# Designing a minibinder against a KEOPS subunit

The target is a subunit of the KEOPS complex from Ignisphaera, or possibly one domain of that subunit.

Target sequence: MRLRLEIEVDVHSEDLCKAILSSIEPDNVTAPQHTKIVCRCENGLLKVEVVSEGPILTFRNTVDDLLEHVAIAWKSIMSVLSKGKQDE

The site pairs the edge of a β-strand near the target's N-terminus with a neighbouring helical surface. The binder, an 89-residue miniprotein, meets it with its first helix, its first strand and adjoining loops.

Starting binder: NPSSLLKLLKRAIEIAKKFYEMLLSPRNALAPFKTYRIVIEATDEDGNVYTATERRENGKLVEPKLIEEEFEFEFIPAEEAAALAEAAQ

A model of the two together, with the target as the first chain:
Amino acid sequence: MRLRLEIEVDVHSEDLCKAILSSIEPDNVTAPQHTKIVCRCENGLLKVEVVSEGPILTFRNTVDDLLEHVAIAWKSIMSVLSKGKQDE
Amino acid sequence: NPSSLLKLLKRAIEIAKKFYEMLLSPRNALAPFKTYRIVIEATDEDGNVYTATERRENGKLVEPKLIEEEFEFEFIPAEEAAALAEAAQ
């Protein structure tokens, strides 16, 4: 069975998108066998594609891990921007 | 072959349930974002394609579209059910 995930997220800023992308790209290098992960930025849209020929459970775990890292990266970036504003 | 068709229908329902459940975790992860689209697609060895989709715009769910039309299933009256049973003999 072939499995595909496509995600497009509007983060409103190419700079914020690239910050998220840089934060998650090291994890993409360790993708499971039979799985391809492509992440890129396009005009403030974070675009993610995951393609797998492995079991559904492996695909689900890969997607869950990837999206958790996106959420963590976003929260970390927002926290830094908030702290920088306070330190002015 | 009715038996084969019933088996295929049950398999499609099982796969659809698994795909619906697969949207729950991405939905939670993307909750801080107001505008996004998720598409999950599976293709089996026979070439059948199964899809689950969620799209939000400015925090509002736009896919899947909420079905506002009600499907009214007519109850088969007892006399019609009996007639169908007799015809099947």

Every structure and binding effect described here is computed, not measured. Each step mutates the reference, meaning the best design so far, and is compared with it.

## Step 1: Ser25→Arg and Ala29→Ile

Both positions lie on the binder's first helix, where Ser25 hydrogen-bonds to target Asp64 and Ala29 rests against target Leu67. The predicted consequence is stronger binding, and this variant becomes the reference.

Arg25 lies against target Asp64 and forms a salt bridge with Glu68, while Ile29 touches target Leu67 and Glu68. A positive charge near acidic residues and extra nonpolar surface could each help, but their shares are unknown.

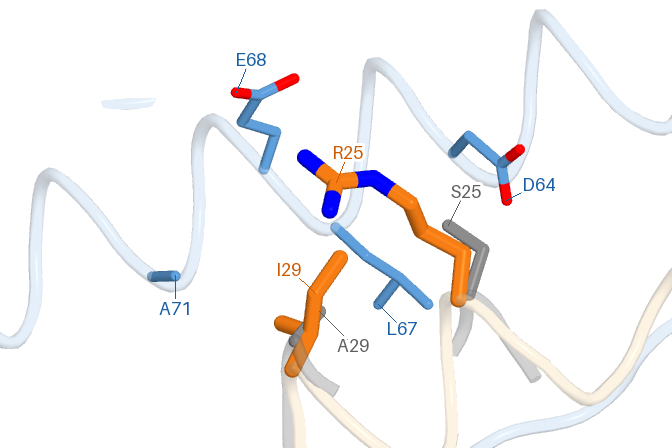
Ser25→Arg and Ala29→Ile near target Asp64, Leu67 and Glu68, with old side chains gray, new ones orange and target residues blue. Only one of the repeated predictions is pictured each time, with dashes for its possible hydrogen bonds; a bond that most other predictions lack is treated as absent in the text.

## Step 2: Phe33→Trp and Ala42→Asp

Binder loop residue Phe33 nestles against target Val9, Val11 and Trp74, and strand residue Ala42 touches target Met1. Predicted affinity falls far below the reference, so neither mutation is kept.

Trp33 retains the same partners, and Asp42 meets target Leu3 instead. Binder Ile15 loses target Met1, and binder Met22 trades target Arg60 for Ile56. The larger ring may fit poorly, or the carboxylate may be costly in nonpolar surroundings.

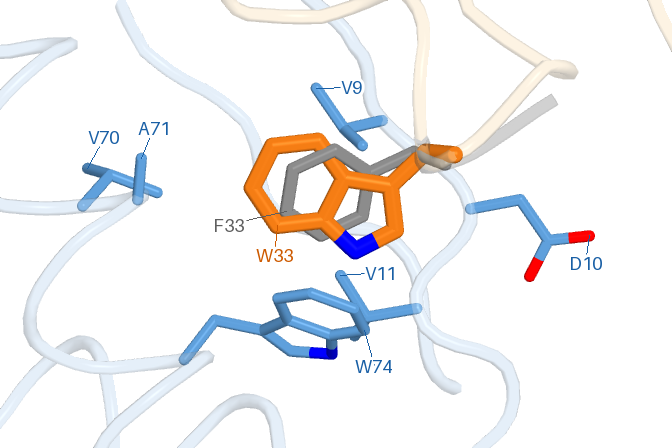
Phe33→Trp beside target Val9, Val11, Val70 and Trp74.

## Step 3: Pro26→Phe and Arg37→Glu

In the binder's helix, Pro26 touches target Leu67, while in its strand Arg37 pairs with the backbone of target Glu8. Once these mutations are made, the modelled interaction is strengthened, and both pass into the new reference.

Phe26 reaches target Leu5, Val63, Asp64 and Leu67, and binder Arg25 now forms a salt bridge with target Asp64, close to Arg60. Glu37 keeps the backbone bond but brings a like charge near target Glu8. Phe26 is the likelier contributor, since it fills hydrophobic space and restores the helical backbone NH that proline lacks.

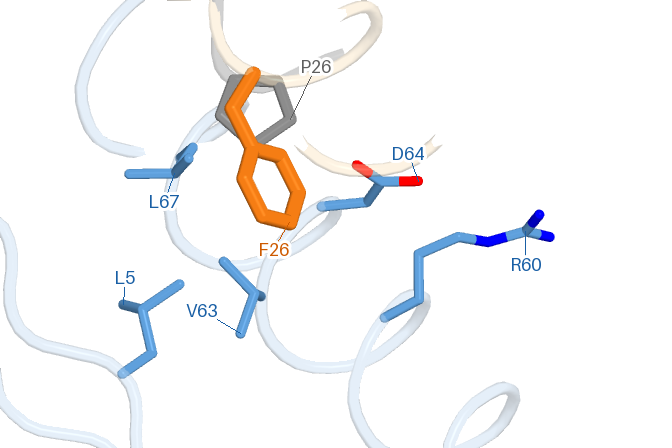
Pro26→Phe among target Leu5, Val63, Asp64 and Leu67.

## Step 4: Val39→Ile and Lys60→Arg

The binder's Val39 makes a backbone hydrogen bond with target Glu6, and its loop residue Lys60 has no lasting target contact. All told, this variant is predicted to bind no differently, and the reference stands.

Ile39 keeps the bond, and binder Arg60 remains uninvolved. Both swaps are conservative and leave the contacts as they were.

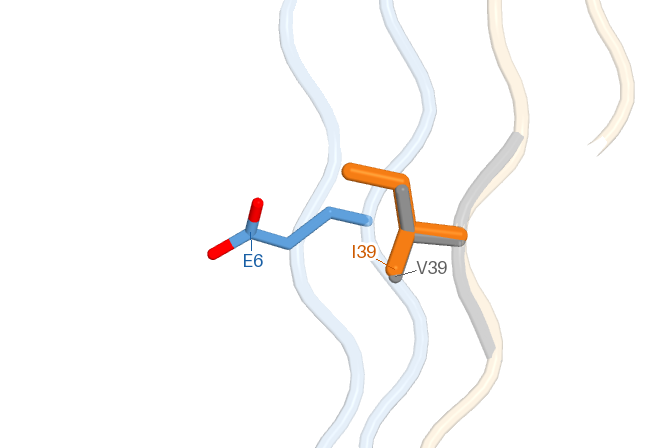
Val39→Ile next to target Glu6.

## Step 5: Phe33→Tyr and Glu37→Asp

Binder Phe33 now sits against target Val9, Val11, Val70 and Trp74, and Glu37 pairs with target Glu8. In silico, these mutations should lower affinity, so they are dropped.

Tyr33 loses target Val11 and Val70, whereas Asp37 keeps both the backbone bond and the nearby like charge. A hydroxyl may be unwelcome in this hydrophobic patch, although aspartate's poor fit to β-strands could also matter.

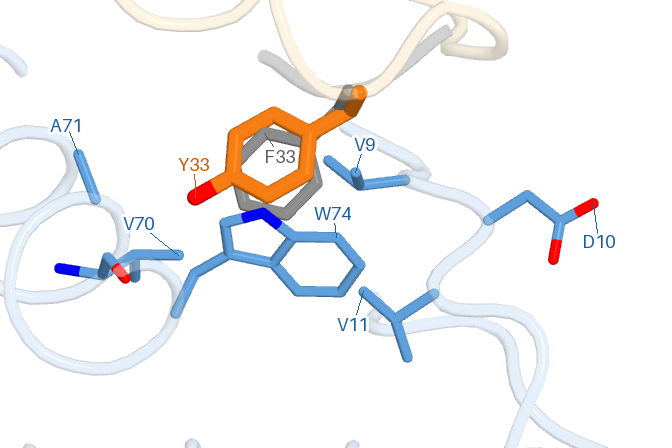
Phe33→Tyr near target Val9, Val11, Val70 and Trp74.

## Step 6: Leu24→Lys and Thr35→Asn

Binder helix residue Leu24 makes no regular target contact. Loop residue Thr35 leans on target Asp10 and bonds to it backbone to backbone. Against the reference, the variant likely ties on predicted binding and is not adopted.

Lys24 stays clear of the target, Asn35 reproduces threonine's contacts, and binder Ile38 additionally touches target Leu5. Another small polar residue seems adequate at position 35.

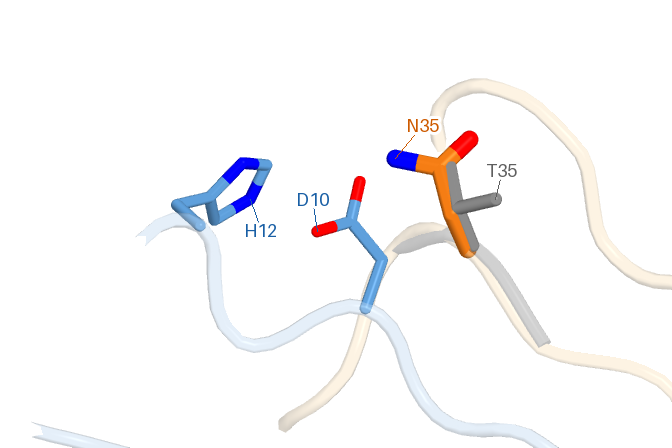
Thr35→Asn beside target Asp10 and His12.

## Step 7: Arg25→Ser and Pro77→Ser

Binder Arg25 forms a salt bridge with target Asp64 and lies against the similarly charged target Arg60. Pro77, in a binder loop, has no persistent target contact. The computed consequence is preserved binding, with no change of reference.

Ser25 hydrogen-bonds to target Asp64, binder Phe26 loses its contact with that residue, and Ser77 stays off the interface. The salt bridge appears dispensable, perhaps because repulsion from target Arg60 offsets it.

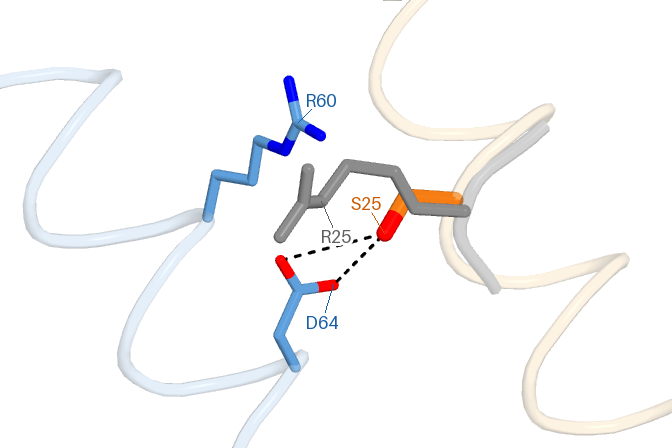
Arg25→Ser near target Arg60 and Asp64.

## Step 8: Ile29→Ala and Pro32→Arg

The binder's Ile29 touches target Leu67 and Glu68, and its loop residue Pro32 rests on target Trp74. Predicted affinity shows no real departure from the reference, which is retained.

Ala29 keeps only target Leu67, Arg32 still meets target Trp74, and binder Phe26 loses target Asp64. Isoleucine's extra bulk seems unnecessary in this setting, unless Arg32 compensates for its removal.

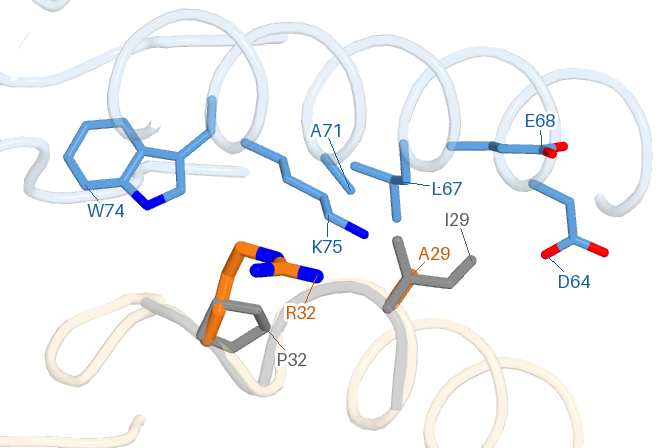
Ile29→Ala and Pro32→Arg near target Leu67, Glu68 and Trp74.

## Step 9: Phe26→Met and Glu37→Ile

Binder Phe26 contacts target Leu5, Val63, Asp64 and Leu67, and Glu37 sits beside target Glu8. With both replaced, the modelled interaction is about as strong as before, and the reference stays.

Met26 keeps the hydrophobic partners, suggesting that a ring is not required. Ile37 holds the backbone bond and lies against target Glu8, but removing the like charge brings no evident gain.

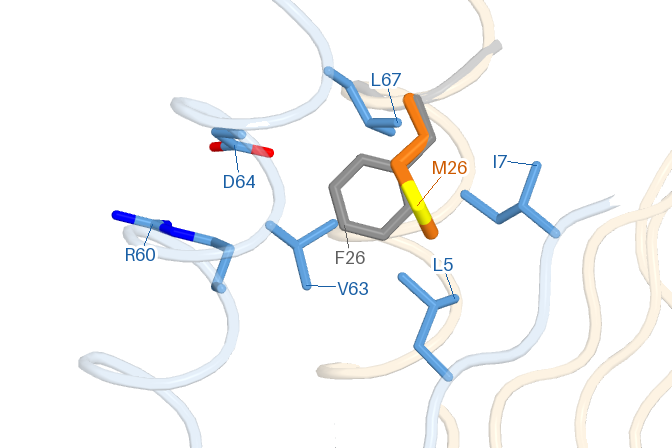
Phe26→Met among target Leu5, Val63 and Leu67.

## Step 10: Phe26→Tyr and Glu45→Asp

Binder Phe26 lies between target Leu5 and the helix bearing Val63 and Leu67. Loop residue Glu45 hydrogen-bonds to the backbone of target Met1. Overall, the variant is expected to bind much like the reference and does not replace it.

Tyr26 keeps the ring's contacts and adds a hydrogen bond to target Asp64, while Asp45 keeps the Met1 bond. Binder Arg25 is no longer close in charge to target Arg60. The new bond may merely repay the cost of taking polar groups out of water.

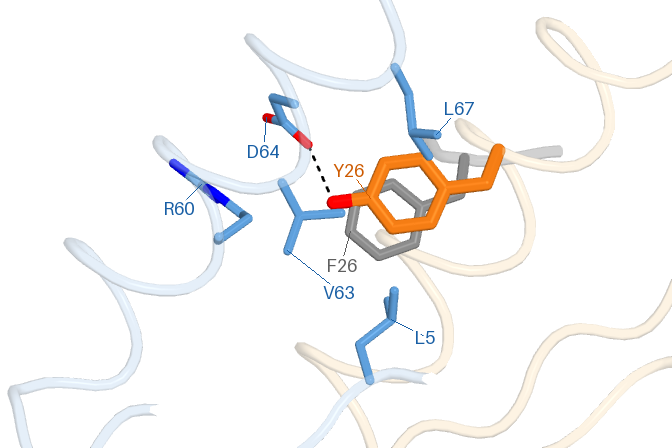
Phe26→Tyr beside target Leu5, Val63, Asp64 and Leu67.

## Step 11: Met22→Val and Arg25→Gln

On the binder's helix, Met22 spans target Ile56, Phe59 and Arg60, and Arg25 engages target Arg60 and Asp64. The pair is computed to reduce affinity and is discarded.

Val22 reaches only target Arg60, Gln25 just grazes target Arg60 and Asp64, and binder Phe26 loses target Asp64. Since serine is tolerated at position 25, the likelier cause is valine, which is shorter than methionine and less suited to helices.

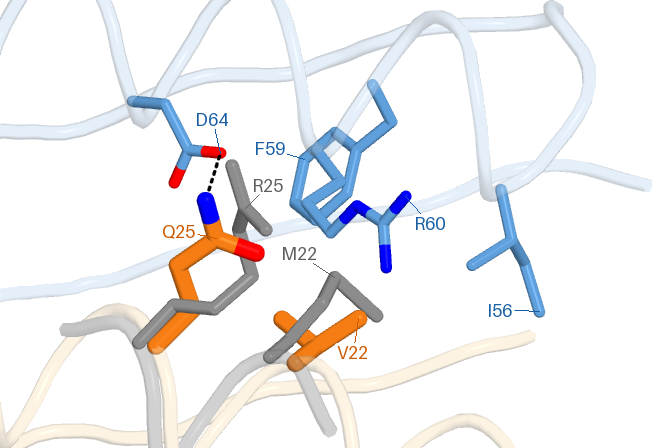
Met22→Val and Arg25→Gln near target Ile56, Phe59, Arg60 and Asp64.

## Step 12: Arg25→Phe and Phe26→His

Binder Arg25 supplies the salt bridge to target Asp64, and Phe26 covers target Leu5, Val63, Asp64 and Leu67. Against the reference, this variant likely loses on modelled binding, so it is set aside.

Phe25 lies against the target's acidic Asp64 and Glu68. His26 hydrogen-bonds to target Asp64 and keeps Val63 and Leu67 but misses Leu5, while binder Phe19 gains target Ile56. A nonpolar ring now faces charges and a polar ring faces hydrophobic residues, and either mismatch could be responsible.

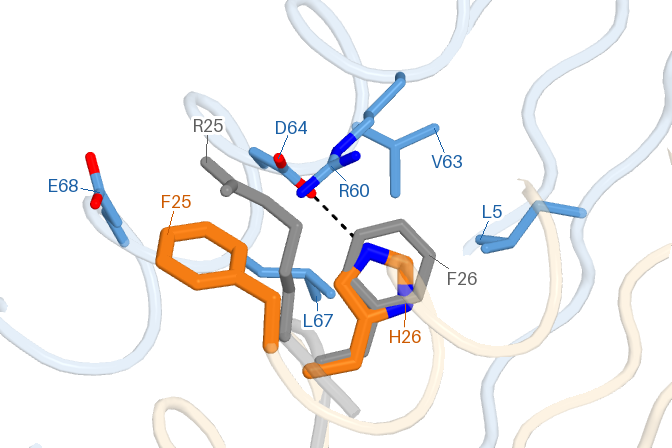
Arg25→Phe and Phe26→His near target Val63, Asp64, Leu67 and Glu68.

## Step 13: Arg25→Ser and Glu37→Arg

Binder Arg25 pairs with target Asp64, and Glu37 lies next to target Glu8. Restoring both starting residues is predicted to preserve binding, and the reference is unchanged.

Ser25 hydrogen-bonds to target Asp64, Arg37 keeps the backbone bond, and binder Phe26 loses target Leu5 and Asp64. Alongside step 7, this suggests that charge at position 37 matters little and that Phe26 explains the gain in step 3.

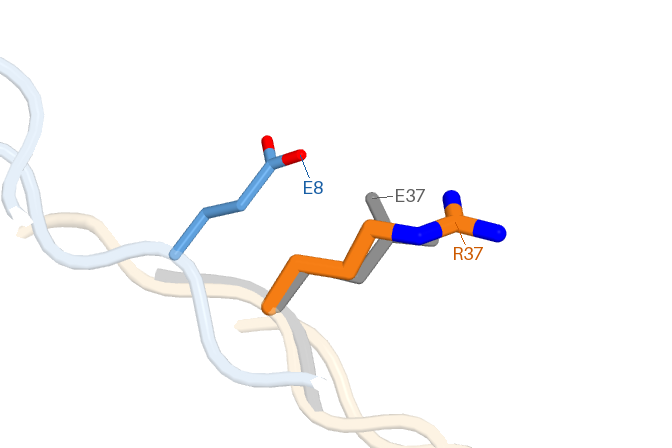
Glu37→Arg next to target Glu8.

## Step 14: Phe26→Leu and Glu41→Asn

Binder Phe26 reaches from the target's helix to its Leu5, and strand residue Glu41 pairs with the backbone of target Arg4. Computed affinity stays level with the reference, and neither mutation is kept.

Leu26 touches only target Val63 and Leu67, and Asn41 maintains the pairing. Binder Met22 gains target Val63, and binder Leu66 gains target Glu6. Covering Val63 and Leu67 with a hydrophobic side chain may be enough.

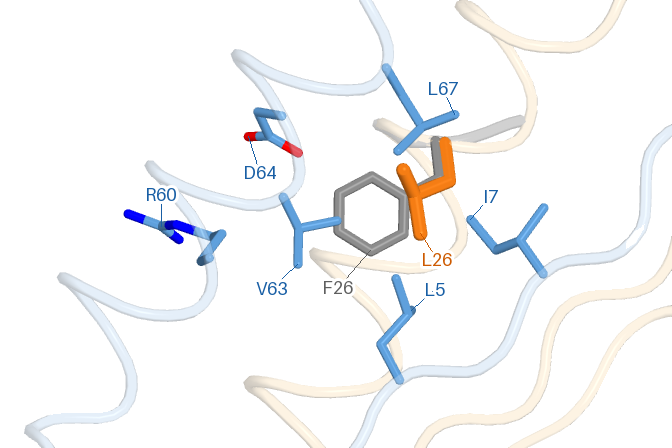
Phe26→Leu near target Leu5, Val63 and Leu67.

## Step 15: Phe26→Leu and Glu45→Arg

Binder Phe26 covers the patch around target Val63 and Leu67, and Glu45 bonds to the backbone of target Met1. After these mutations, the predicted interaction matches that of the reference, which remains in place.

Leu26 again holds target Val63 and Leu67, and Arg45 has no stable target contact. The bond to Met1, at the edge of the site, apparently contributes little.

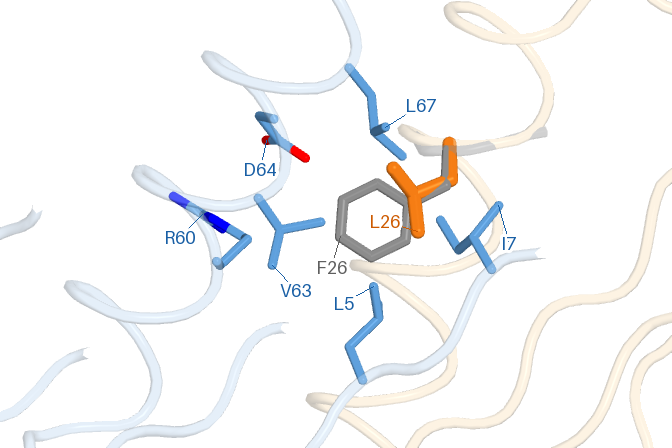
Phe26→Leu among target Val63, Asp64 and Leu67.

## Step 16: Val39→Lys and Thr43→Glu

In the binder's strand, Val39 and Thr43 pair with the backbones of target Glu6 and Arg2, respectively. On balance, the variant is modelled to bind no differently and is not carried forward.

Both backbone bonds survive, but neither new charge forms a salt bridge with its oppositely charged partner. These positions probably contribute mainly through the main chain.

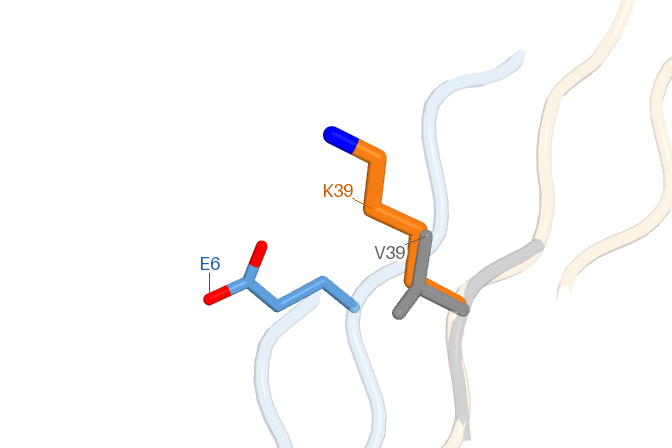
Val39→Lys beside target Glu6.

## Step 17: Ile38→Trp and Ile40→Tyr

Binder strand residues Ile38 and Ile40 sit against target Ile7 and Leu5, respectively. In silico, these mutations should lower affinity sharply, and both are rejected.

Trp38 touches target Leu5 and Ile7, and Tyr40 meets target Phe59 instead of Leu5. The binder's helix also changes partners: Phe19 gains target Leu3 and Ile56, while Lys18, Phe26 and Ile29 lose target Ile56, Asp64 and Glu68, respectively. One or both rings probably crowd the interface and displace the helix.

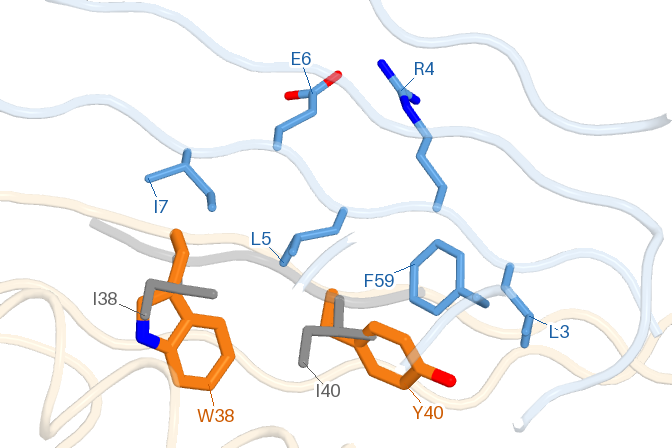
Ile38→Trp and Ile40→Tyr near target Leu5, Ile7 and Phe59.

## The resulting design

The best design is the one from step 3, carrying Ser25→Arg, Pro26→Phe, Ala29→Ile and Arg37→Glu. It is predicted to bind far better than the starting design, with a confidently modelled interface.

Final binder: NPSSLLKLLKRAIEIAKKFYEMLLRFRNILAPFKTYEIVIEATDEDGNVYTATERRENGKLVEPKLIEEEFEFEFIPAEEAAALAEAAQ

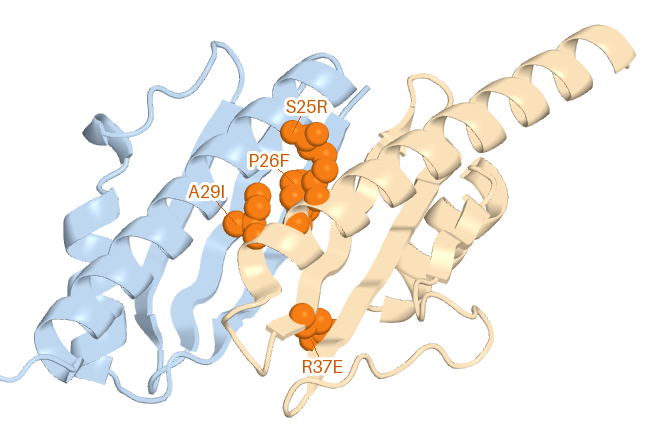
The whole final complex, with the target pale blue, the binder pale orange and side chains that differ from the start as orange spheres.

## What this target wants from a binder

The predictions favor a binder whose backbone, at positions 35 to 43, pairs with the target's strand from Asp10 to Arg2. Side chains at binder positions 35, 37, 39, 41 and 43 appear fairly interchangeable, and adjusting their charges brings no clear benefit.

Hydrophobic fit seems to matter more. Binder position 26 favors a sizeable, largely nonpolar residue over target Val63 and Leu67, with Phe, Met, Leu and Tyr all serving. The predictions also favor Met22 against target Ile56 and Phe59, Phe33 against target Val9, Val11, Val70 and Trp74, and Ile38 and Ile40 against target Ile7 and Leu5. Binder position 25 accepts Arg or Ser as a partner for target Asp64.

The changes to avoid are valine at binder position 22, proline or histidine at 26, larger or more polar rings at 33, bulky aromatics at 38 and 40, and aspartate at 42. Each comes with a second mutation in its comparison, so these cautions remain inferences.